User: An arginine in a loop near the N-terminus marks this site on a DUF1272 domain-containing protein. The binder is an antibody Fv.

Target: MLEMRPDCERCGRDLPADKHGAFICSFECTFCADCADKLEERCPNCGGDLLDRPMREGPALAKFPASTERRHPGARG

Starting design: VH: EVQLVQSGGGLVKPGGSLRLSCAASGITFDGYLVSWVRQAPGKGLEWVSVILKDDVIHYADSVKGRFTISRDNSKNTLYLQMNSLRAEDTAVYYCAREDDSSRKSDAFGYWGQGTLVTVSS VL: DIQMTQSPSSLSASVGDRVTITCRASQSVVHFLNWYQQKPGKAPKLLIYAASSLQSGVPSRFSGSGSETEFTLTISSLHPDDFATYYCQQTFLIYSLTFGQGTKVEIK

The predicted pose of the binder on its target:
Amino acid sequence: MLEMRPDCERCGRDLPADKHGAFICSFECTFCADCADKLEERCPNCGGDLLDRPMREGPALAKFPASTERRHPGARG
Amino acid sequence: EVQLVQSGGGLVKPGGSLRLSCAASGITFDGYLVSWVRQAPGKGLEWVSVILKDDVIHYADSVKGRFTISRDNSKNTLYLQMNSLRAEDTAVYYCAREDDSSRKSDAFGYWGQGTLVTVSS
Amino acid sequence: DIQMTQSPSSLSASVGDRVTITCRASQSVVHFLNWYQQKPGKAPKLLIYAASSLQSGVPSRFSGSGSETEFTLTISSLHPDDFATYYCQQTFLIYSLTFGQGTKVEIK
């Protein structure tokens, strides 16, 4: 199941599962659009593509909620 | 001509407060990554805080809960509110903004002149 | 946090020497590595951004190389104006911007 991660691994921006703008690699490393652009759409961890993350919303999101585990330490937005 | 002009430093007792200001002319803070960086006497550069172009804010662990970064885009001014000051906060504080030509790496192309903050009993 | 370690901490050199300063990151910073020069009593000045790109107005004797965890700043032929302290900075983790400890270049 695709893990919907809550924030950008580079800058810490919130990336809600029910909104566009998150980019992911095949291992689900997650970046905002601005950071993905600066990474030239290449994942810094695996070297693969960064592509648009599909949204999850409504009843699907309620049944299968996004991860709350943030990837950067102690930040507040 | 581009200038980042800093003010608000000085001598303060431990536990006290200061507000640093950084006014920009010739460039804007709105829509850019802006930061505070400090340098203790005889020491290296230490990052303090950043505001991203979309107003996401981050702090170094050493200042979290005591310092507040903000900007007033109508005055083109960056602020650092420093509370509960400690002796180890003694440093020259620099404001900085990312440069347009270096946008792909968020490098600091513009720097203020520095403001000395001394925390001493 | 990403630790940035510069080497050497200081060096002595003569005008005309080739100078090399190394910066190592505790984890990959991709190309998000910047170099600054600082003279006593002055603000830092950006020299190199994105590992190898020369900032406008910086002399071509300065160059940067490297990626991931190992980076080098090179001054091909040292000028009197180049005696300063040099800092690397990673901007990969934008919520924890870290500088190297600095390298002081002194006249021999």

How do they meet?

Expert: That arginine, R10, hydrogen-bonds to the CDR-L3 backbone and pairs with H:D106 of CDR-H3, while CDR-H2 meets C11, R13 and D34. H: and L: mark the binder's heavy and light chains, each numbered sequentially, and unprefixed residues are the target's. All structures and changes in binding here are computed, not measured.

User: L:F32 in CDR-L1 lies against R10, K38 and L39, and L:L93 in CDR-L3 grazes E9 and R10. What is the expected effect of L:F32G with L:L93T?

Expert: They are expected to diminish binding greatly, and no reliable pose emerges. Glycine probably leaves a gap where the ring covered three side chains, though both mutations may contribute.

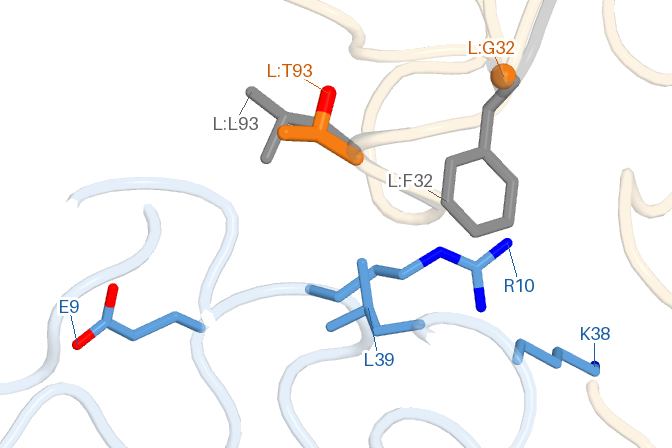
L:F32G and L:L93T overlaid on the earlier pose near E9, R10, K38 and L39, with old side chains gray, new ones orange and target residues blue. Each close-up shows one of several predicted models, with close polar atoms joined by dashes; the text follows the consensus of the predictions, so the two can differ.

User: H:L52 in CDR-H2 touches C11, and the backbone of L:T91 hydrogen-bonds to R10. Do H:L52I and L:T91D weaken the interaction?

Expert: No, the predicted interaction tightens, and this mutant becomes the incumbent, the design that further mutations build on. Isoleucine still touches C11, and H:K104 now meets E40. The aspartate keeps the backbone bond and adds a salt bridge to R10, a plausible but unisolated source of the gain.

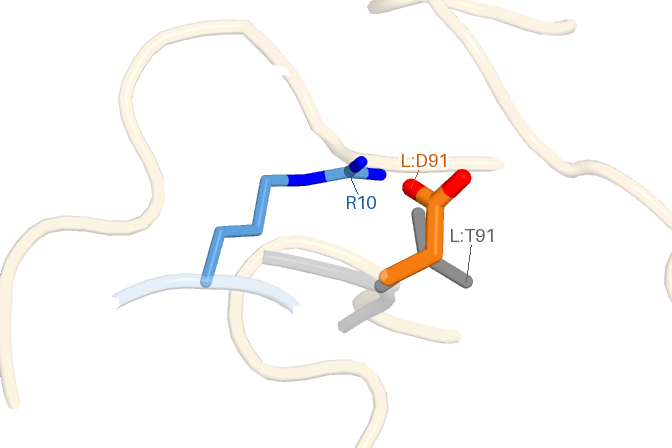
L:T91D beside R10.

User: L:F92 rests on P44 and bonds to R10 through its backbone, while L:F32 covers R10, K38 and L39. What happens with L:F32Y and L:F92Y?

Expert: Predicted binding gets much weaker. L:Y92 keeps both contacts, but L:Y32 stops packing against R10 and K38 and hydrogen-bonds to the K38 backbone, which L:H31 releases. The hydroxyl may displace the ring, and new K38 contacts from H:E98 and H:S105 apparently cannot compensate.

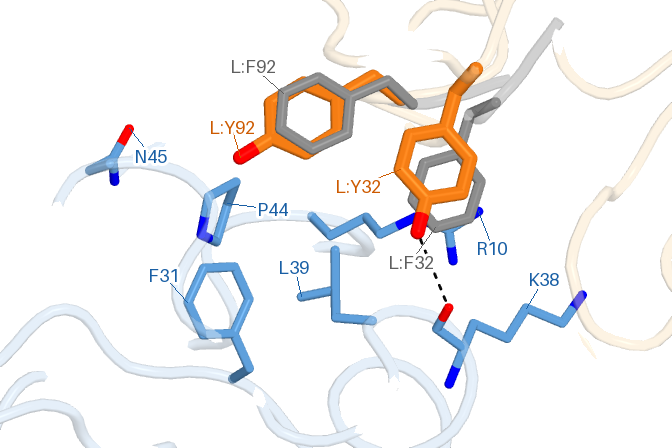
L:F32Y and L:F92Y near R10, K38, L39 and P44.

User: H:D106 forms salt bridges with R10 and K38, and L:D91 with R10. With H:D106S and L:D91E, would binding suffer?

Expert: Yes, it is predicted to suffer badly. Glutamate preserves the R10 contacts, but serine only brushes K38, suggesting that the acid between the two positive residues is missed.

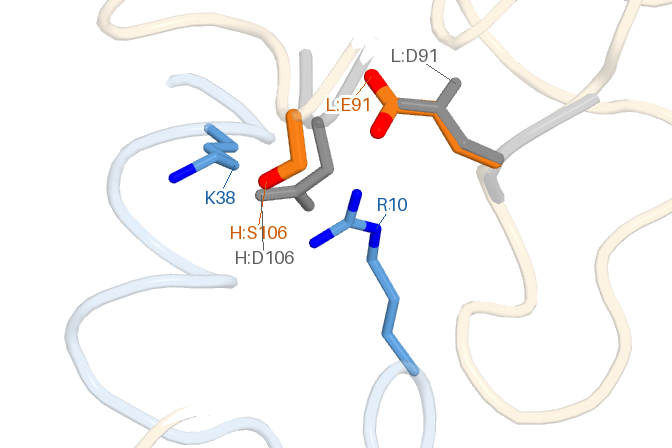
H:D106S and L:D91E with R10 and K38.

User: L:F32L changes the ring over R10, K38 and L39, and L:D91T removes a salt bridge partner of R10. Would you expect them to loosen the hold?

Expert: Yes, the modelled hold loosens sharply, leaving no dependable pose. The starting design docks with that threonine, so leucine is probably a poor substitute for the flat ring.

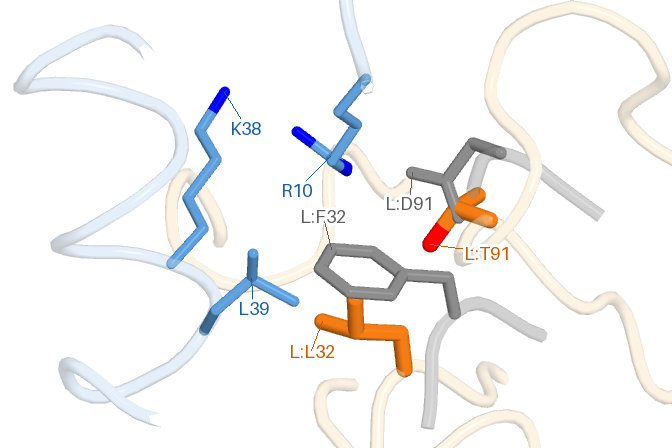
L:F32L and L:D91T with R10, K38 and L39.

User: H:D106 and L:F32 both contact R10 and K38. Does H:D106R with L:F32Y leave binding intact?

Expert: No, it severely impairs predicted binding, and the complex is too uncertain to show contacts. Arginine likely repels both positive residues, and the tyrosine may add to the cost.

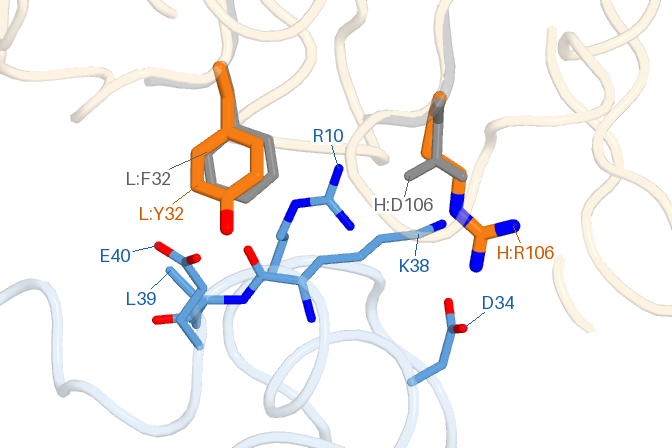
L:F32Y and H:D106R overlaid on the earlier pose near R10, D34, K38 and L39.

User: H:D54 pairs with R13, while H:R103 has no stable contact in the incumbent. What effect is expected from H:D54W and H:R103K?

Expert: They are expected to diminish binding. Tryptophan lies against R13 and D34, and lysine skims D37 and K38. The added packing seems not to repay the lost salt bridge.

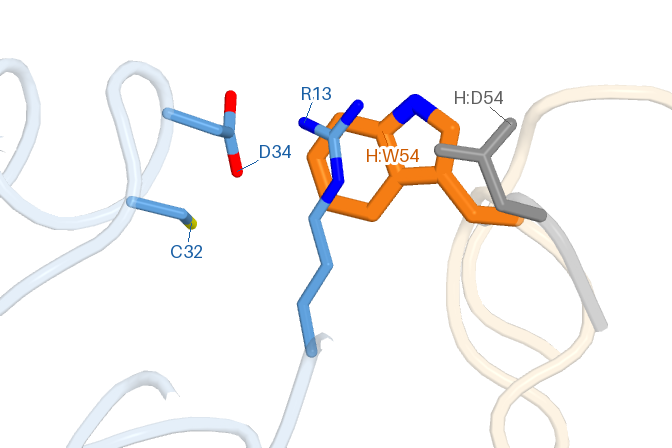
H:D54W near R13, C32 and D34.

User: H:D106Q and L:D91N put amides in place of two acids that pair with R10. Do they weaken the interaction?

Expert: Yes, the computed interaction weakens greatly, with no clear docking. Amides can hydrogen-bond, so the missing ingredient is probably negative charge.

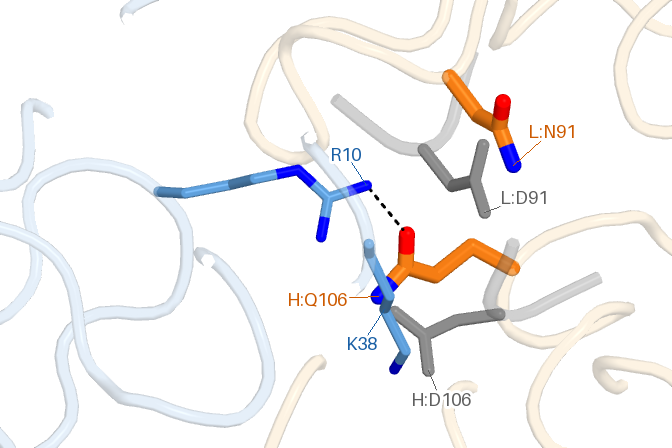
H:D106Q and L:D91N with R10 and K38.

User: H:K53 forms a salt bridge with D34, and L:F32 sits on R10, K38 and L39. What happens if we go with H:K53I and L:F32W?

Expert: Binding gets far weaker in the prediction, which settles on no trustworthy pose. Isoleucine cannot pair with D34, and tryptophan may be too bulky; either could be responsible.

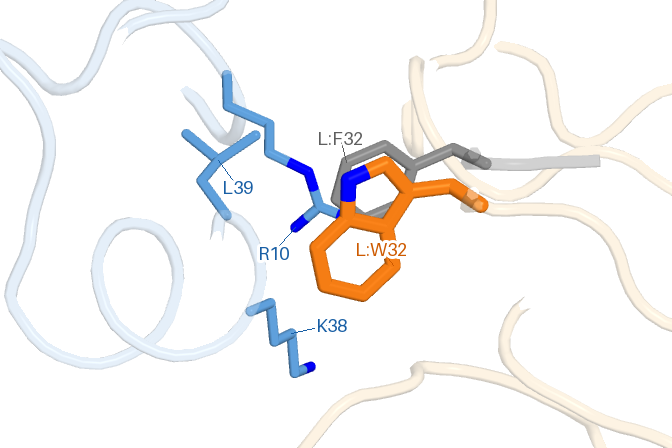
L:F32W with R10, K38 and L39.

User: H:K104 in CDR-H3 packs and pairs with E40, and L:D91 pairs with R10. If H:K104H and L:D91G were made, would binding suffer?

Expert: Yes, predicted binding suffers heavily, and the binder cannot be placed reliably. Both salt bridges are presumably lost, and glycine may also slacken the loop that holds R10.

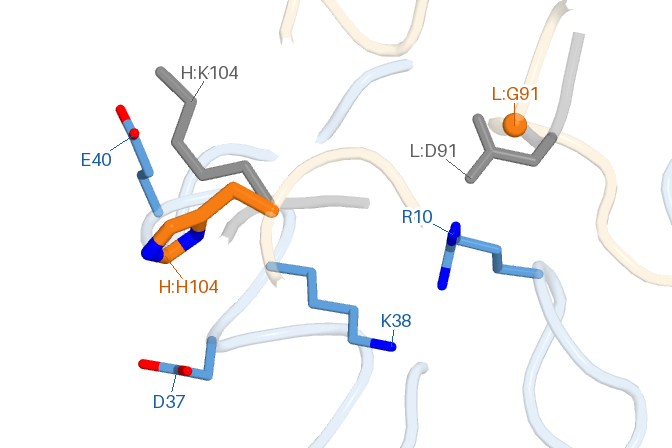
H:K104H and L:D91G near R10, D37, K38 and E40.

User: H:D54 pairs with R13, and L:Y95 in CDR-L3 leans on R10 and H72. Would you expect H:D54E with L:Y95A to loosen the hold?

Expert: Yes, it is predicted to loosen. Glutamate keeps the R13 bridge, H:E98 gains one with K38, and alanine touches G74 instead of R10 and H72. Lost packing or the longer acid could matter, but the contacts don't settle which.

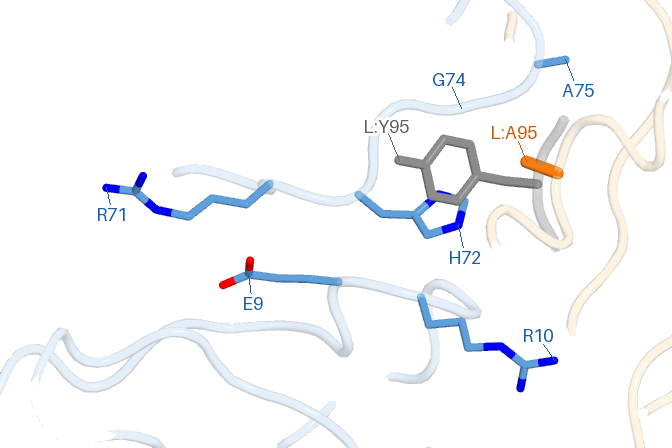
L:Y95A near R10, H72 and G74.

User: Does H:D106S with L:Y95V leave binding intact, given that the acid bridges R10 and K38 and the tyrosine touches R10 and H72?

Expert: No, computed binding is greatly impaired. Serine only grazes R10 and K38, and valine meets C11 and H72. H:R103 gains a bridge to D37, while L:H31 loses its K38 bond. Both mutants carrying H:D106S fare poorly, which points to the missing acid.

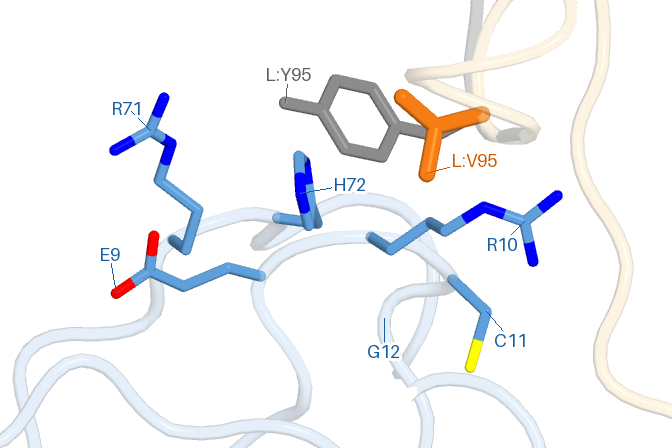
L:Y95V near R10, C11 and H72.

User: H:V56 in CDR-H2 rests against R13, and L:Y95 against R10 and H72. What should H:V56E and L:Y95Q do to binding?

Expert: They are expected to diminish it greatly. Glutamate hydrogen-bonds to the R13 backbone and glutamine to H72, but H:I52 and H:H58 lose C11, and L:I94 loses its backbone bond to R10. The new polar contacts may pull the loops out of register.

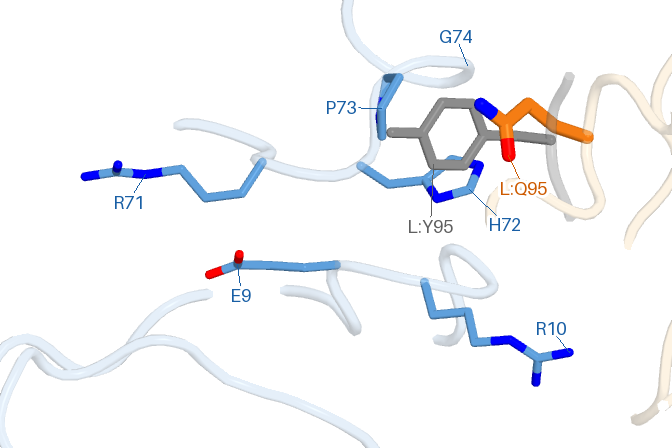
L:Y95Q near R10, H72, P73 and G74.

User: H:D106Y replaces the acid at R10 and K38, and L:Y95L the ring at R10 and H72. Do they weaken the interaction?

Expert: Yes, the predicted interaction is far weaker, without a credible pose. Tyrosine at H:106 lacks the charge and probably crowds the site.

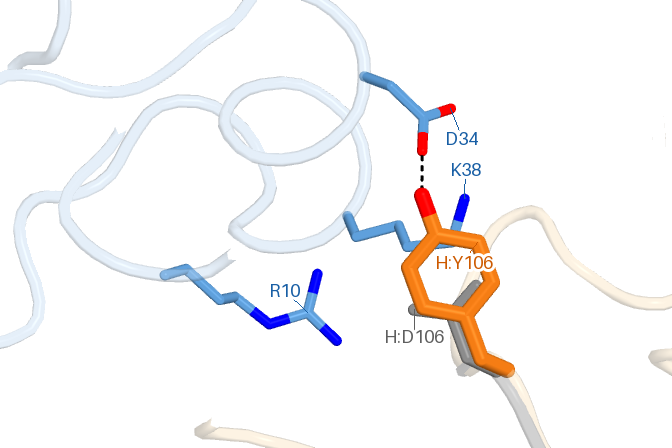
H:D106Y with R10, D34 and K38.

User: Neither H:F29 in CDR-H1 nor H:G109 in CDR-H3 touches the target consistently. What happens with H:F29L and H:G109A?

Expert: Predicted binding improves, making this mutant the incumbent. Neither new residue makes a lasting contact, although H:I52 now also reaches R13. The loops may shift subtly, but direct contacts don't explain the gain.

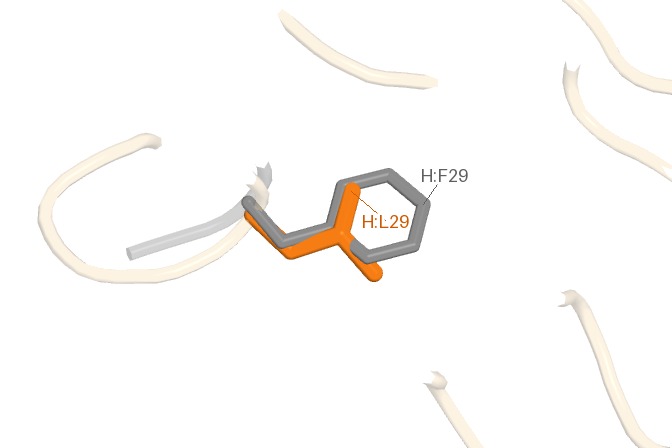
H:F29L, with no target residue near enough to draw.

User: H:Y59 in CDR-H2 has no regular target contact, and L:Y95 still lies on R10 and H72. With H:Y59E and L:Y95G, would binding suffer?

Expert: No, it is predicted to improve, and both mutations join the incumbent. Glycine just brushes H72, while H:H58 now packs against H72 and L:L93 against P73; L:V30 loses P44. Glycine may let neighbouring residues settle closer, but its share cannot be separated from that of H:Y59E.

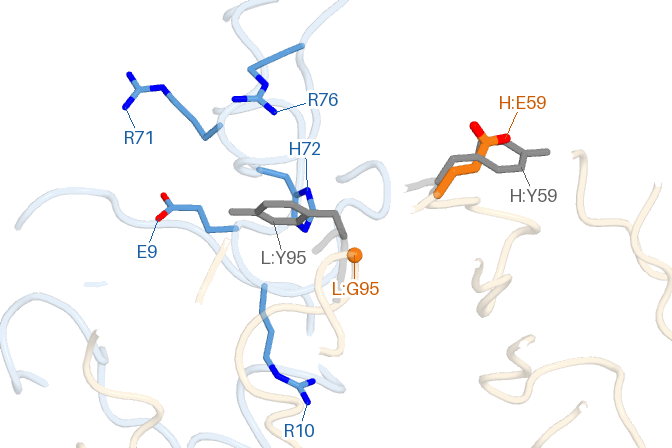
L:Y95G and H:Y59E, shown with R10, R71, H72 and R76.

User: Which design is best overall?

Expert: This incumbent, predicted to bind far better than the start. It carries H:F29L, H:L52I, H:Y59E, H:G109A, L:T91D and L:Y95G.

Final design: VH: EVQLVQSGGGLVKPGGSLRLSCAASGITLDGYLVSWVRQAPGKGLEWVSVIIKDDVIHEADSVKGRFTISRDNSKNTLYLQMNSLRAEDTAVYYCAREDDSSRKSDAFAYWGQGTLVTVSS VL: DIQMTQSPSSLSASVGDRVTITCRASQSVVHFLNWYQQKPGKAPKLLIYAASSLQSGVPSRFSGSGSETEFTLTISSLHPDDFATYYCQQDFLIGSLTFGQGTKVEIK

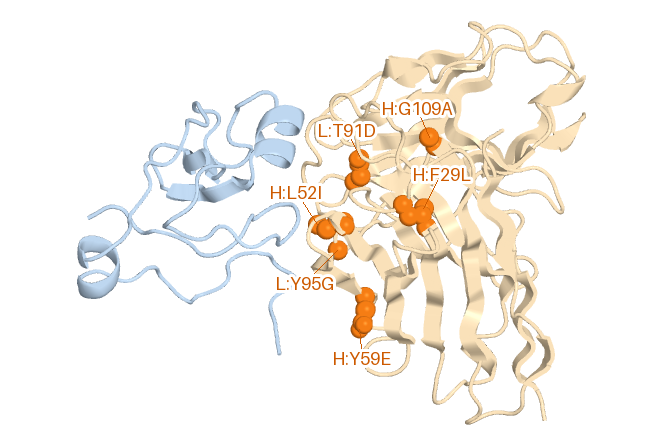
The final complex, target pale blue and binder pale orange, with side chains that differ from the start as orange spheres.

User: What does this target want from a binder?

Expert: The predictions favor aspartates at L:91 and H:106 around R10, the latter also reaching K38 on its helix, with CDR-L3 backbone bonds holding R10 in place. They favor phenylalanine at L:32, since every mutant with a smaller, larger or hydroxylated residue there fares far worse. Around that core, they favor keeping H:K53 with D34, H:D54 with R13 and H:K104 with E40, plus nonpolar side chains at H:52 and H:56 along the C11 to R13 loop. L:95 needs no ring, at least as glycine alongside H:Y59E.

Because the mutations come in pairs, these preferences are inferences. The predictions argue against neutralizing or reversing the acids at R10, and against trading salt bridges or backbone bonds for extra bulk or new polar contacts.